Side-chain replacements in a minibinder against a DUF2249 domain-containing protein

The site on this Actinomycetes DUF2249 domain-containing protein mixes hydrophobic and acidic side chains across a helix and the neighbouring strands. A binder must cover the nonpolar surface without stranding nearby carboxylates away from water or a polar partner. All structures and binding effects described here, however plausible, are computed rather than measured.

Target sequence: MKNLSILRRNTVMSLPISEKKGGCGCGHHNETPTLDARDLSPAIRHGAILGAIGQLQSGSSMDLIAPHNPLPLLEQVYELFGASVEITYVSEDPWTLNFAKS

Starting binder, 88 residues: DNEYLEILKKLINENLEDEEFNRKNMVRTLFEIIRIVKEFAKEGPSPEEFDEMLKMVLKFLEKKGDEDIRKYVLKRIKRLFKKAKKKN

Folding the sequences together gives this model.
Amino acid sequence: MKNLSILRRNTVMSLPISEKKGGCGCGHHNETPTLDARDLSPAIRHGAILGAIGQLQSGSSMDLIAPHNPLPLLEQVYELFGASVEITYVSEDPWTLNFAKS
Amino acid sequence: DNEYLEILKKLINENLEDEEFNRKNMVRTLFEIIRIVKEFAKEGPSPEEFDEMLKMVLKFLEKKGDEDIRKYVLKRIKRLFKKAKKKN
């Protein structure tokens, strides 16, 4: 039978290009999704954040807003994702971090 | 001869001498330290080995950490050794 090689797809599926006025009013990069953990119940906070980070595609990022410097969460991110996720502090008032999947 | 203690010593000394040390490097180094200490705790180190580990970590935190980071790391280390003792 024919040789089948699965190459990394570089072709984007055809989607309508949305021409928005440049933002949703969140105060961040227009296309950077933001998760505000200050409104999340402690019981689900870490799981929700880790799940969101885990769903990021290569080359994508997200912002997290937290009520405090989230060191326990960052340790979990480091343990689960290592170098594949880059952590950057964006601000401290409110605590805002960017997670970029490489 | 404790391999984790040598790894920890190298990591800390390299980062203490880094003149361009910043917050991004702090986070990475901090969690690498904790990861190494976790494995070190599982090895059941002697009191002398524990003392050496603690001295190195405290030296790093004094030079590079802030209050929140110091509290977090020390609390984390305490928990890691408590957990290792219970497994005995």
């Amino acid at each position: 039978m024919k040789n089948l090689s699965i190459l990394r797809r570089n072709t984007v599926m055809s989607l309508p290009i949305s021409e928005k006025k440049g933002g949703c009013g969140c105060g961040h990069h227009n296309e950077t999704p933001t998760l505000d953990a200050r409104d999340l119940s402690p019981a689900i906070r870490h799981g929700a954040i880790l799940g969101a980070i885990g769903q990021l595609q290569s080359g994508s990022s997200m912002d997290l807003i937290a009520p405090h410097n989230p060191l326990p969460l960052l340790e979990q991110v480091y343990e689960l994702f290592g170098a594949s996720v880059e952590i950057t502090y964006v601000s401290e008032d409110p605590w805002t971090l960017n997670f970029a999947k490489s | 001869d404790n391999e984790y203690l040598e790894i920890l010593k190298k990591l800390i000394n390299e980062n203490l001498e880094d003149e361009e040390f910043n917050r991004k490097n702090m986070v990475r180094t901090l969690f690498e330290i904790i990861r190494i200490v976790k494995e070190f705790a599982k090895e059941g180190p002697s009191p002398e080995e524990f003392d050496e580990m603690l001295k190195m970590v405290l030296k790093f935190l004094e030079k590079k950490g802030d209050e929140d980071i110091r509290k977090y790391v020390l609390k984390r280390i305490k928990r890691l050794f408590k957990k290792a003792k219970k497994k005995n």

The target's helix presents Leu71, Pro72, Leu74, Glu75, Tyr78 and Glu79, its strands present Val85 through Tyr89, and its loops add Asn69, Glu92 and Trp95. The binder meets this surface with helices 2 and 4. Each design modifies the reference, meaning the best binder so far, initially the starting sequence. Replacements are always in the binder, and the residues they contact belong to the target.

1. Arg23Leu and Lys24His in helix 2 accompany Arg76His in helix 4. Arg23 lies against target Tyr89 and pairs with Glu92, while Lys24 and Arg76 form salt bridges with Glu86 and Glu75, respectively. Predicted affinity declines from the reference. Leu23 retains Tyr89, His24 moves to Ile87 and Thr88, and His76 hydrogen-bonds to Glu75. The lost salt bridges may outweigh those that binder Lys38 gains with Glu75 and Glu79, but no single replacement can be blamed.

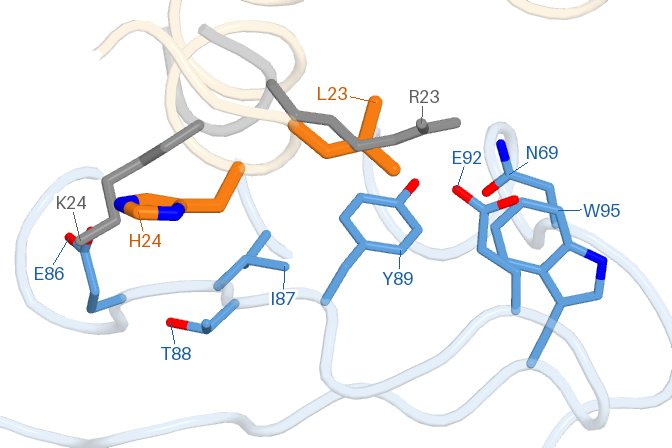
Lys24His and Arg23Leu near target Glu86, Thr88, Tyr89 and Glu92, with old side chains in gray, new ones in orange and target residues in blue. Each close-up shows one of several predicted models, with close polar atoms joined by dashes; the text goes by what most predictions agree on, which may be fewer bonds.

2. Val27Leu lengthens a helix 2 side chain that touches target Tyr89. Modelled binding is judged better, and this design becomes the reference. Leu27 keeps Tyr89 and also reaches Leu74 and Ile87, probably filling hydrophobic space between the target's helix and strand that valine is too short to occupy.

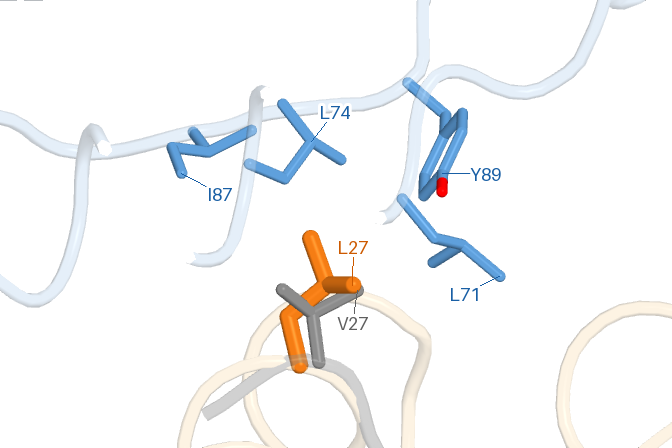
Val27Leu with target Leu71, Leu74, Ile87 and Tyr89.

3. Phe31Ile in helix 2 joins Asp68Tyr and Tyr72Trp in helix 4. Phe31 covers target Leu74, Glu75 and Tyr78, and Asp68 grazes Asn69, Leu71 and Trp95. Tyr72 rests on Leu71 and Pro72 and hydrogen-bonds to Glu75. The set is predicted to underperform the reference by a wide margin. No reliable binding mode emerges, so any role for the lost ring at 31 or the added bulk in helix 4 is conjecture.

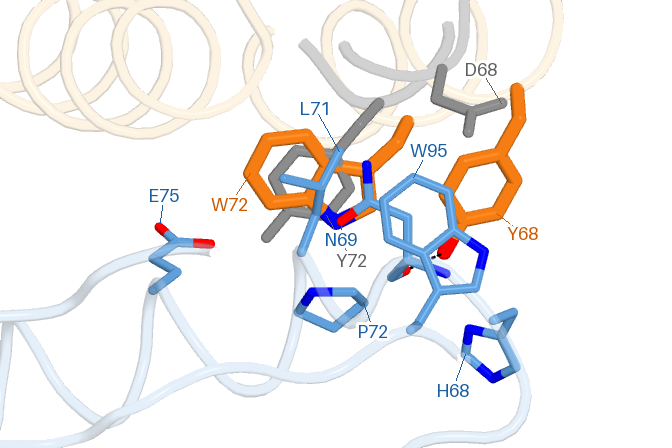
Tyr72Trp and Asp68Tyr with target Asn69, Leu71, Pro72, Glu75 and Trp95.

4. Leu27Met, Arg28Gln and Arg76Lys alter the leucine touching target Leu74, Ile87 and Tyr89, a helix 2 arginine that brushes Tyr78, and the arginine paired with Glu75. Expected affinity is severely compromised. Gln28 and Lys76 preserve their predecessors' contacts, whereas Met27 touches Leu71 and Tyr89 but leaves Leu74 and Ile87. That rearrangement is a plausible cause, although it is not tested alone.

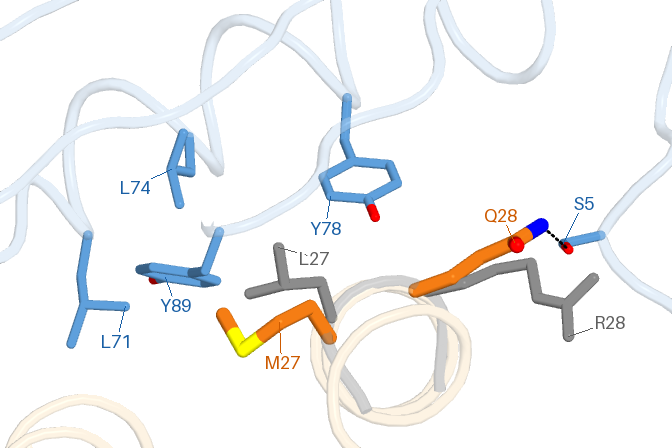
Leu27Met and Arg28Gln near target Leu71, Leu74, Tyr78 and Tyr89, with the old binder laid onto the new pose.

5. Glu32Asp shortens a helix 2 residue that touches and hydrogen-bonds to target Tyr78. Predicted affinity shows no real departure from the reference, which is retained. Asp32 keeps the hydrogen bond without the packing, suggesting that glutamate's extra length contributes little.

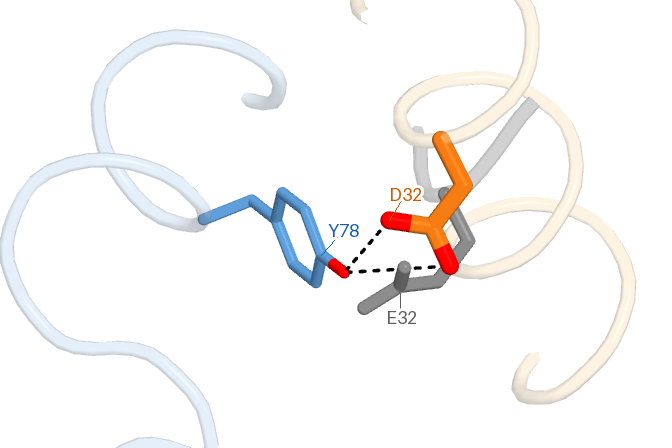
Glu32Asp beside target Tyr78.

6. Leu27Val, Phe31Ser and Asp68Ser shrink the two residues that together cover target Leu74, Glu75, Tyr78, Ile87 and Tyr89, along with the aspartate skirting Asn69, Leu71 and Trp95. Computed binding is judged much worse, and the binder cannot be placed with confidence. Valine is already known to rank below leucine at 27, and serine at 31 presumably removes still more hydrophobic cover.

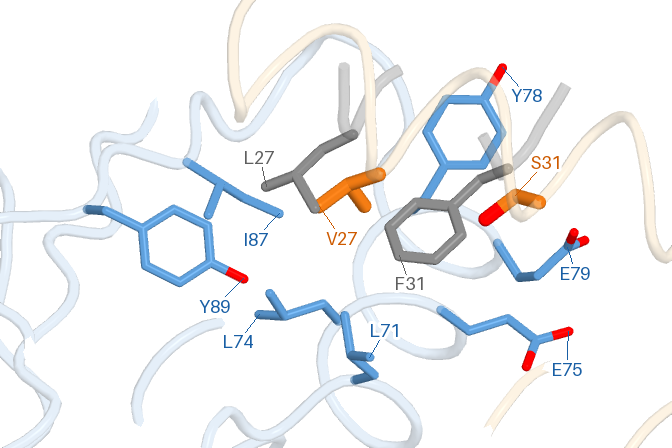
Leu27Val and Phe31Ser with target Leu74, Glu75, Tyr78, Ile87 and Tyr89.

7. Glu32Thr substitutes a small, neutral side chain for the carboxylate that meets target Tyr78. In the prediction it roughly matches the reference and is not carried forward. Thr32 also hydrogen-bonds to Tyr78, so a negative charge appears unnecessary here.

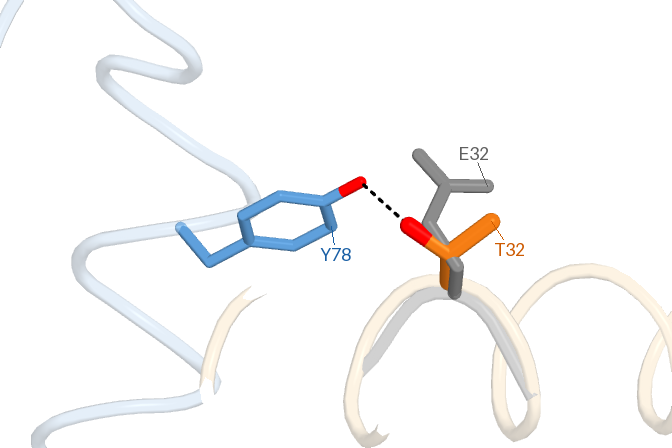
Glu32Thr beside target Tyr78.

8. Arg23Lys, Phe31Leu and Arg35Glu all fall in helix 2. Arg23 engages target Tyr89 and Glu92, Phe31 covers Leu74, Glu75 and Tyr78, and Arg35 has no persistent partner. Expected affinity is heavily compromised. Lys23 and Leu31 keep the same partners, and Glu35 touches Tyr78. Binder Lys38 gains salt bridges to Glu75 and Glu79, while binder Glu32 loses its hydrogen bond. These contacts hardly explain so large a drop, though reversing a charge near an acidic helix may contribute.

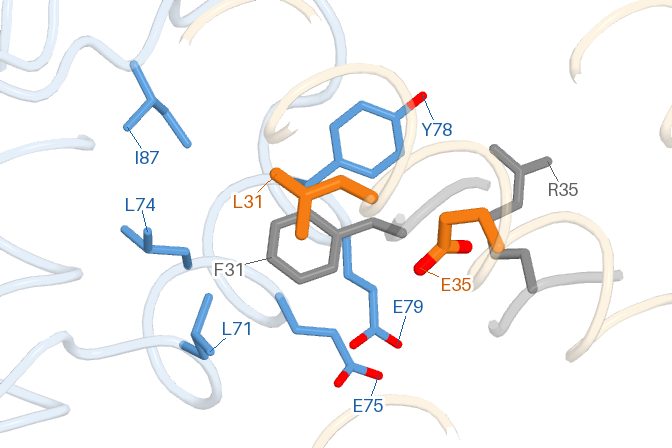
Phe31Leu and Arg35Glu with target Leu74, Glu75, Tyr78 and Glu79.

9. Arg23Tyr, Leu27Tyr and Tyr72Asn replace the binder's partner for target Glu92, its leucine between Leu74 and Ile87, and its ring over Leu71 and Pro72. Predicted affinity declines steeply, and no dependable complex is obtained. A lost charge, crowding at 27 and reduced cover from helix 4 are all possible causes.

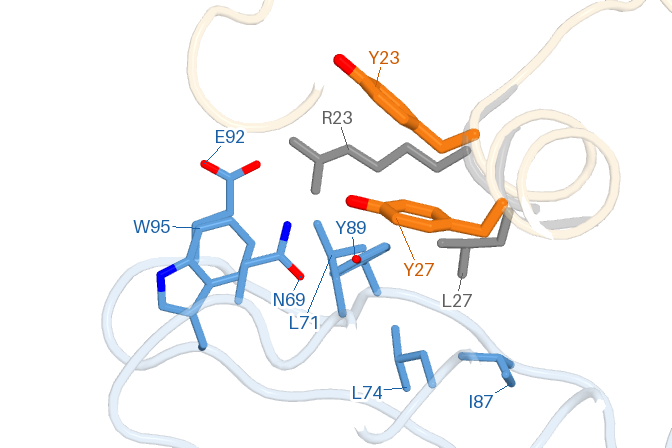
Leu27Tyr and Arg23Tyr near target Leu74, Ile87, Tyr89 and Glu92, with the variant laid onto the earlier design's pose.

10. Leu27Phe introduces a ring where leucine meets target Leu74, Ile87 and Tyr89. Modelled binding is judged worse than that of the reference. Phe27 retains Leu74 and Tyr89 and adds Leu71 and Leu97, but gives up Ile87. Since valine also misses Ile87 and ranks below leucine, shape seems to matter more here than hydrophobic bulk.

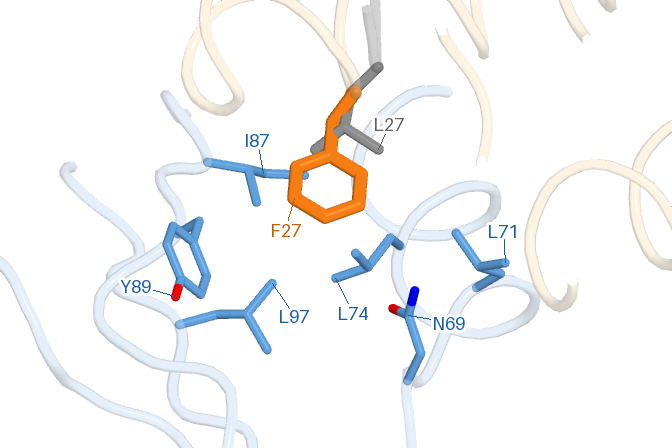
Leu27Phe with target Leu71, Leu74, Ile87, Tyr89 and Leu97.

11. Ile34Lys places a positive charge on a helix 2 residue that lies against target Glu75. It is predicted to underperform the reference greatly. Lys34 forms a salt bridge with Glu75, but binder Arg76 loses its own. Binder Leu27 also leaves Ile87, while binder Arg28 settles against Tyr78. The lysine seems merely to displace an existing ion pair, probably at a cost in desolvation and packing.

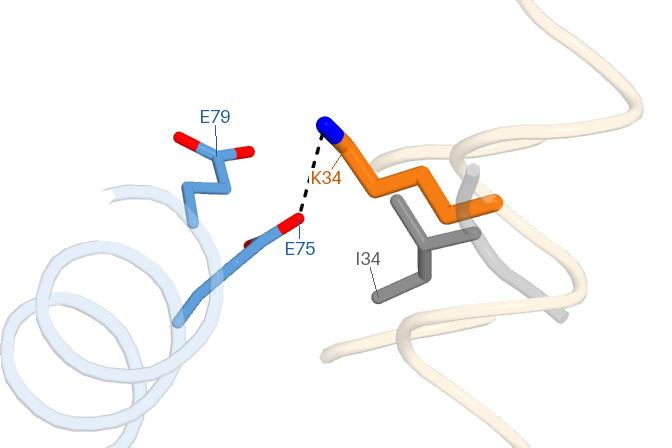
Ile34Lys with target Glu75 and Glu79.

12. Glu19Lys, in a loop, accompanies Phe31Leu and Arg35Ala. Of the original residues, only Phe31 steadily contacts the target, at Leu74, Glu75 and Tyr78. Expected affinity is compromised. The binder shifts position, with Leu31 keeping those partners, Ala35 touching Tyr78 and binder Lys38 pairing with Glu79, while Lys19 remains unengaged. As in design 8, leucine at 31 coincides with removal of Arg35, and their effects cannot be separated.

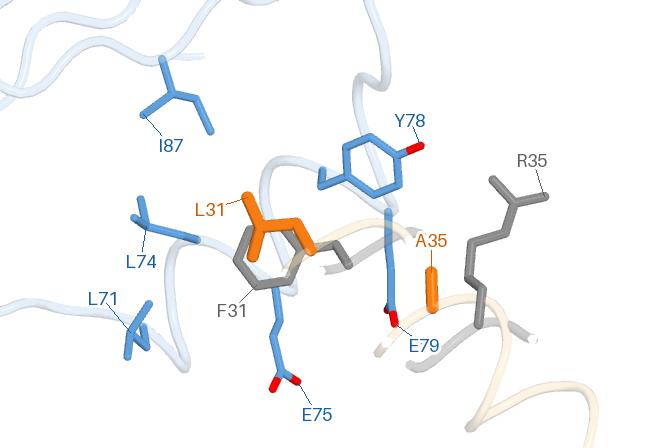
Phe31Leu and Arg35Ala with target Leu74, Glu75, Tyr78 and Glu79.

13. Lys24Asn removes the helix 2 charge paired with target Glu86. Predicted affinity improves, and this design becomes the reference. Asn24 lies against Thr88 and hydrogen-bonds to the backbone of Tyr89. A short amide fastened to the strand's main chain is plausibly worth more than a flexible salt bridge that competes with water.

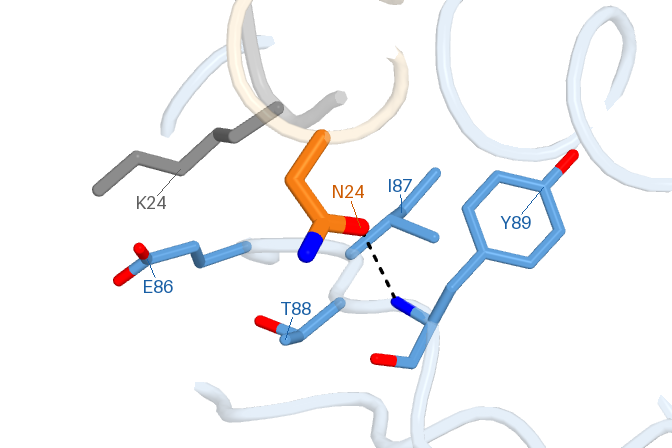
Lys24Asn with target Glu86, Ile87, Thr88 and Tyr89.

14. Ile7Glu changes a helix 1 residue that has no lasting contact with the target. Computed binding is judged about equivalent, and the reference stands. Glu7 likewise stays out of the interface, which probably explains the indifference.

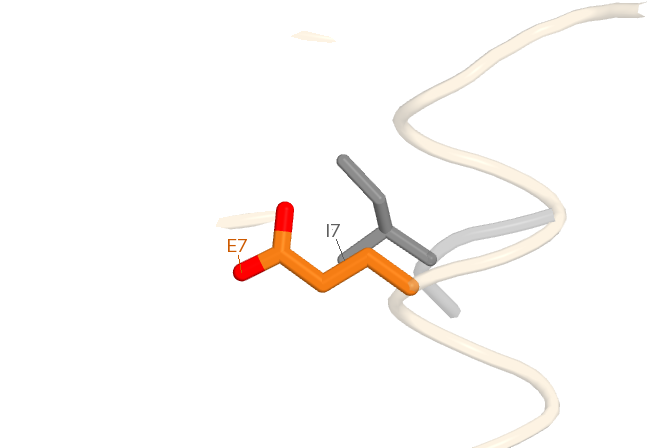
Ile7Glu, with no target residue close enough to be drawn.

15. Leu27Phe, Phe31Trp and Glu32Ala enlarge the residue touching target Leu74, Ile87 and Tyr89, enlarge the ring over Leu74, Glu75 and Tyr78, and trim a hydrogen-bond partner of Tyr78. The set is predicted to fall far short of the reference. Phe27 again trades Ile87 for Leu71, Trp31 keeps its predecessor's partners, Ala32 disengages, and binder Arg76 loses its packing against Glu75. Phe27 is unfavorable alone, and a second large ring may compound the misfit.

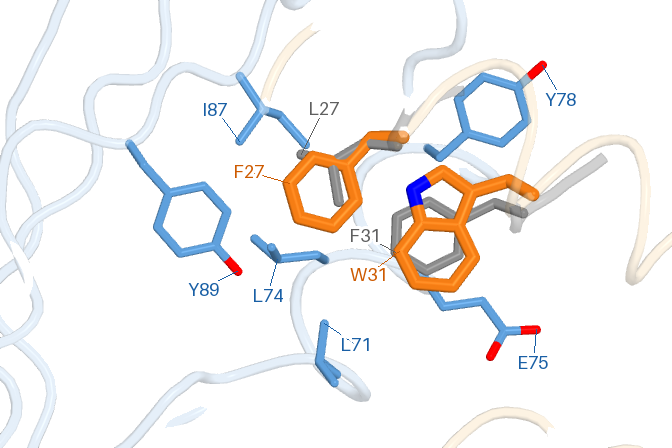
Phe31Trp and Leu27Phe with target Leu71, Leu74, Tyr78, Ile87 and Tyr89.

16. Phe31Ile, now on its own, exchanges the ring covering target Leu74, Glu75 and Tyr78 for a β-branched side chain. Expected affinity is strongly compromised. Ile31 keeps Glu75 and Tyr78 but no longer reaches Leu74. Branching close to the helix backbone may fit this surface poorly, and this replacement could account for much of the decline in design 3.

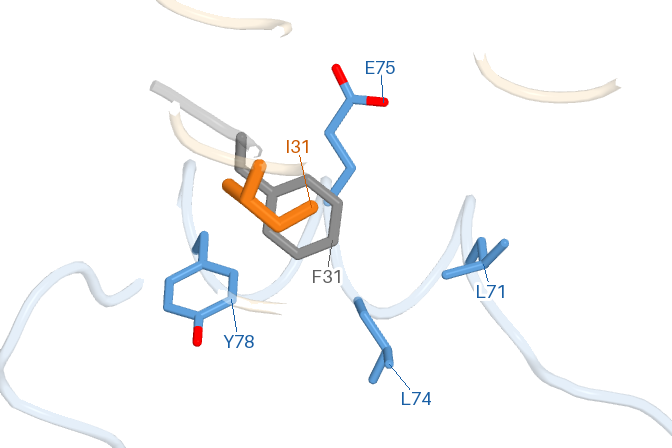
Phe31Ile with target Leu71, Leu74, Glu75 and Tyr78.

17. Phe31Lys puts a flexible cation in place of the same ring over target Leu74, Glu75 and Tyr78. Predicted affinity declines sharply, and the model finds no trustworthy placement. Although Glu75 is close, the position apparently needs a nonpolar side chain more than a complementary charge.

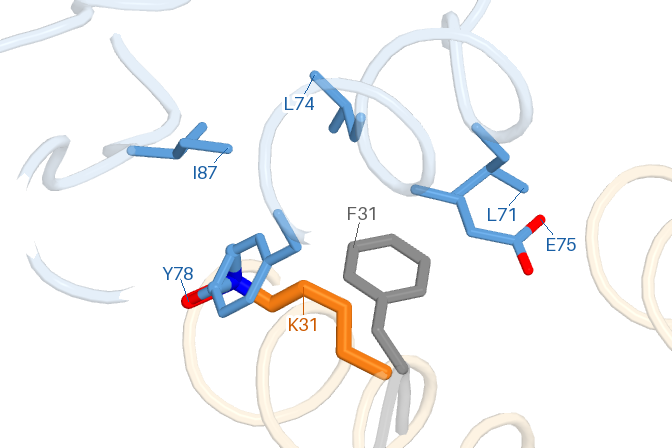
Phe31Lys with target Leu74, Glu75, Tyr78 and Ile87.

18. Arg28Tyr, Leu30Met and Phe31Leu cluster in helix 2. In the reference, Arg28 rests against target Tyr78, Leu30 has no steady partner, and Phe31 covers Leu74, Glu75 and Tyr78. Modelled binding is judged better, and all three replacements enter the reference. Tyr28 spans Tyr78 and Ile87 and hydrogen-bonds to the Ile87 backbone, while Met30 reaches Leu71. Binder Glu32 gains packing against Tyr78, and binder Lys38 pairs with Glu79. Leu31 keeps Glu75 and Tyr78 but misses Leu74, as Ile31 does, so that loss need not be decisive. The new contacts at 28 and 30 may compensate, but the gain belongs to the set.

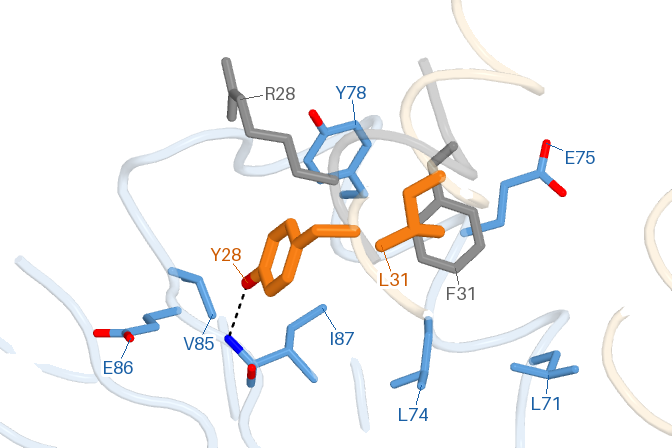
Phe31Leu and Arg28Tyr with target Leu74, Glu75, Tyr78 and Ile87.

19. Arg23Trp, Leu31Tyr and Arg76Tyr introduce aromatic rings across the interface. Arg23 touches target Tyr89 and Trp95 and pairs with Glu92, Leu31 lies against Glu75 and Tyr78, and Arg76 pairs with Glu75. The set is predicted to underperform the reference badly, and its binding geometry is unresolved. Removing both arginines' charges while adding bulk is a possible reason.

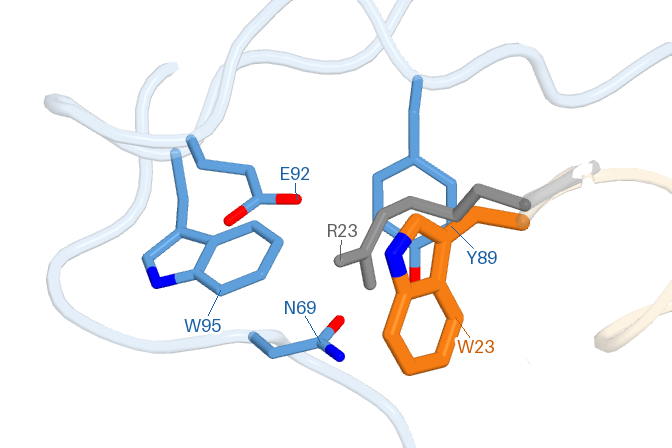
Arg23Trp near target Asn69, Tyr89, Glu92 and Trp95, with the variant laid onto the earlier design's pose.

Design 18 is the best overall, carrying Lys24Asn, Val27Leu, Arg28Tyr, Leu30Met and Phe31Leu. Its interface is modelled with confidence, and its predicted binding is far better than that of the starting binder.

Final binder: DNEYLEILKKLINENLEDEEFNRNNMLYTMLEIIRIVKEFAKEGPSPEEFDEMLKMVLKFLEKKGDEDIRKYVLKRIKRLFKKAKKKN

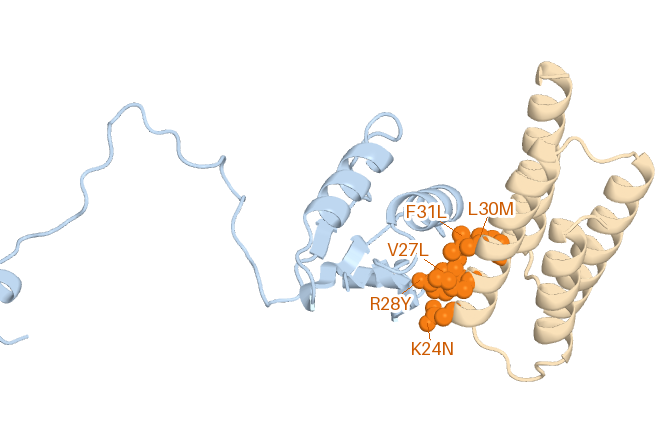
The final complex, with the target in pale blue, the binder in pale orange and side chains that differ from the start as orange spheres.

The predictions favor a closely fitted hydrophobic centre on binder helix 2. Position 27 does best with leucine, which reaches target Leu74, Ile87 and Tyr89 together. Position 31 needs nonpolar cover for Glu75 and Tyr78, supplied by phenylalanine, or by leucine in the company of Tyr28 and of Met30, which touches Leu71. Isoleucine suits position 34, beside Glu75.

Along the target's strand, the predictions favor neutral side chains that hydrogen-bond to the backbone: Asn24 to Tyr89 and, within its set, Tyr28 to Ile87. Around this centre, the best design keeps Arg23 for target Glu92, Arg76 for Glu75, Lys38 for Glu75 and Glu79, and Tyr72 for Leu71, Pro72 and Glu75, although none is varied alone. Position 32 accepts glutamate, aspartate or threonine as a partner for Tyr78.

The predictions disfavor valine or phenylalanine at 27, isoleucine at 31, and lysine at 31 or 34. A nearby target carboxylate does not by itself justify putting a charge into the packed centre of the interface.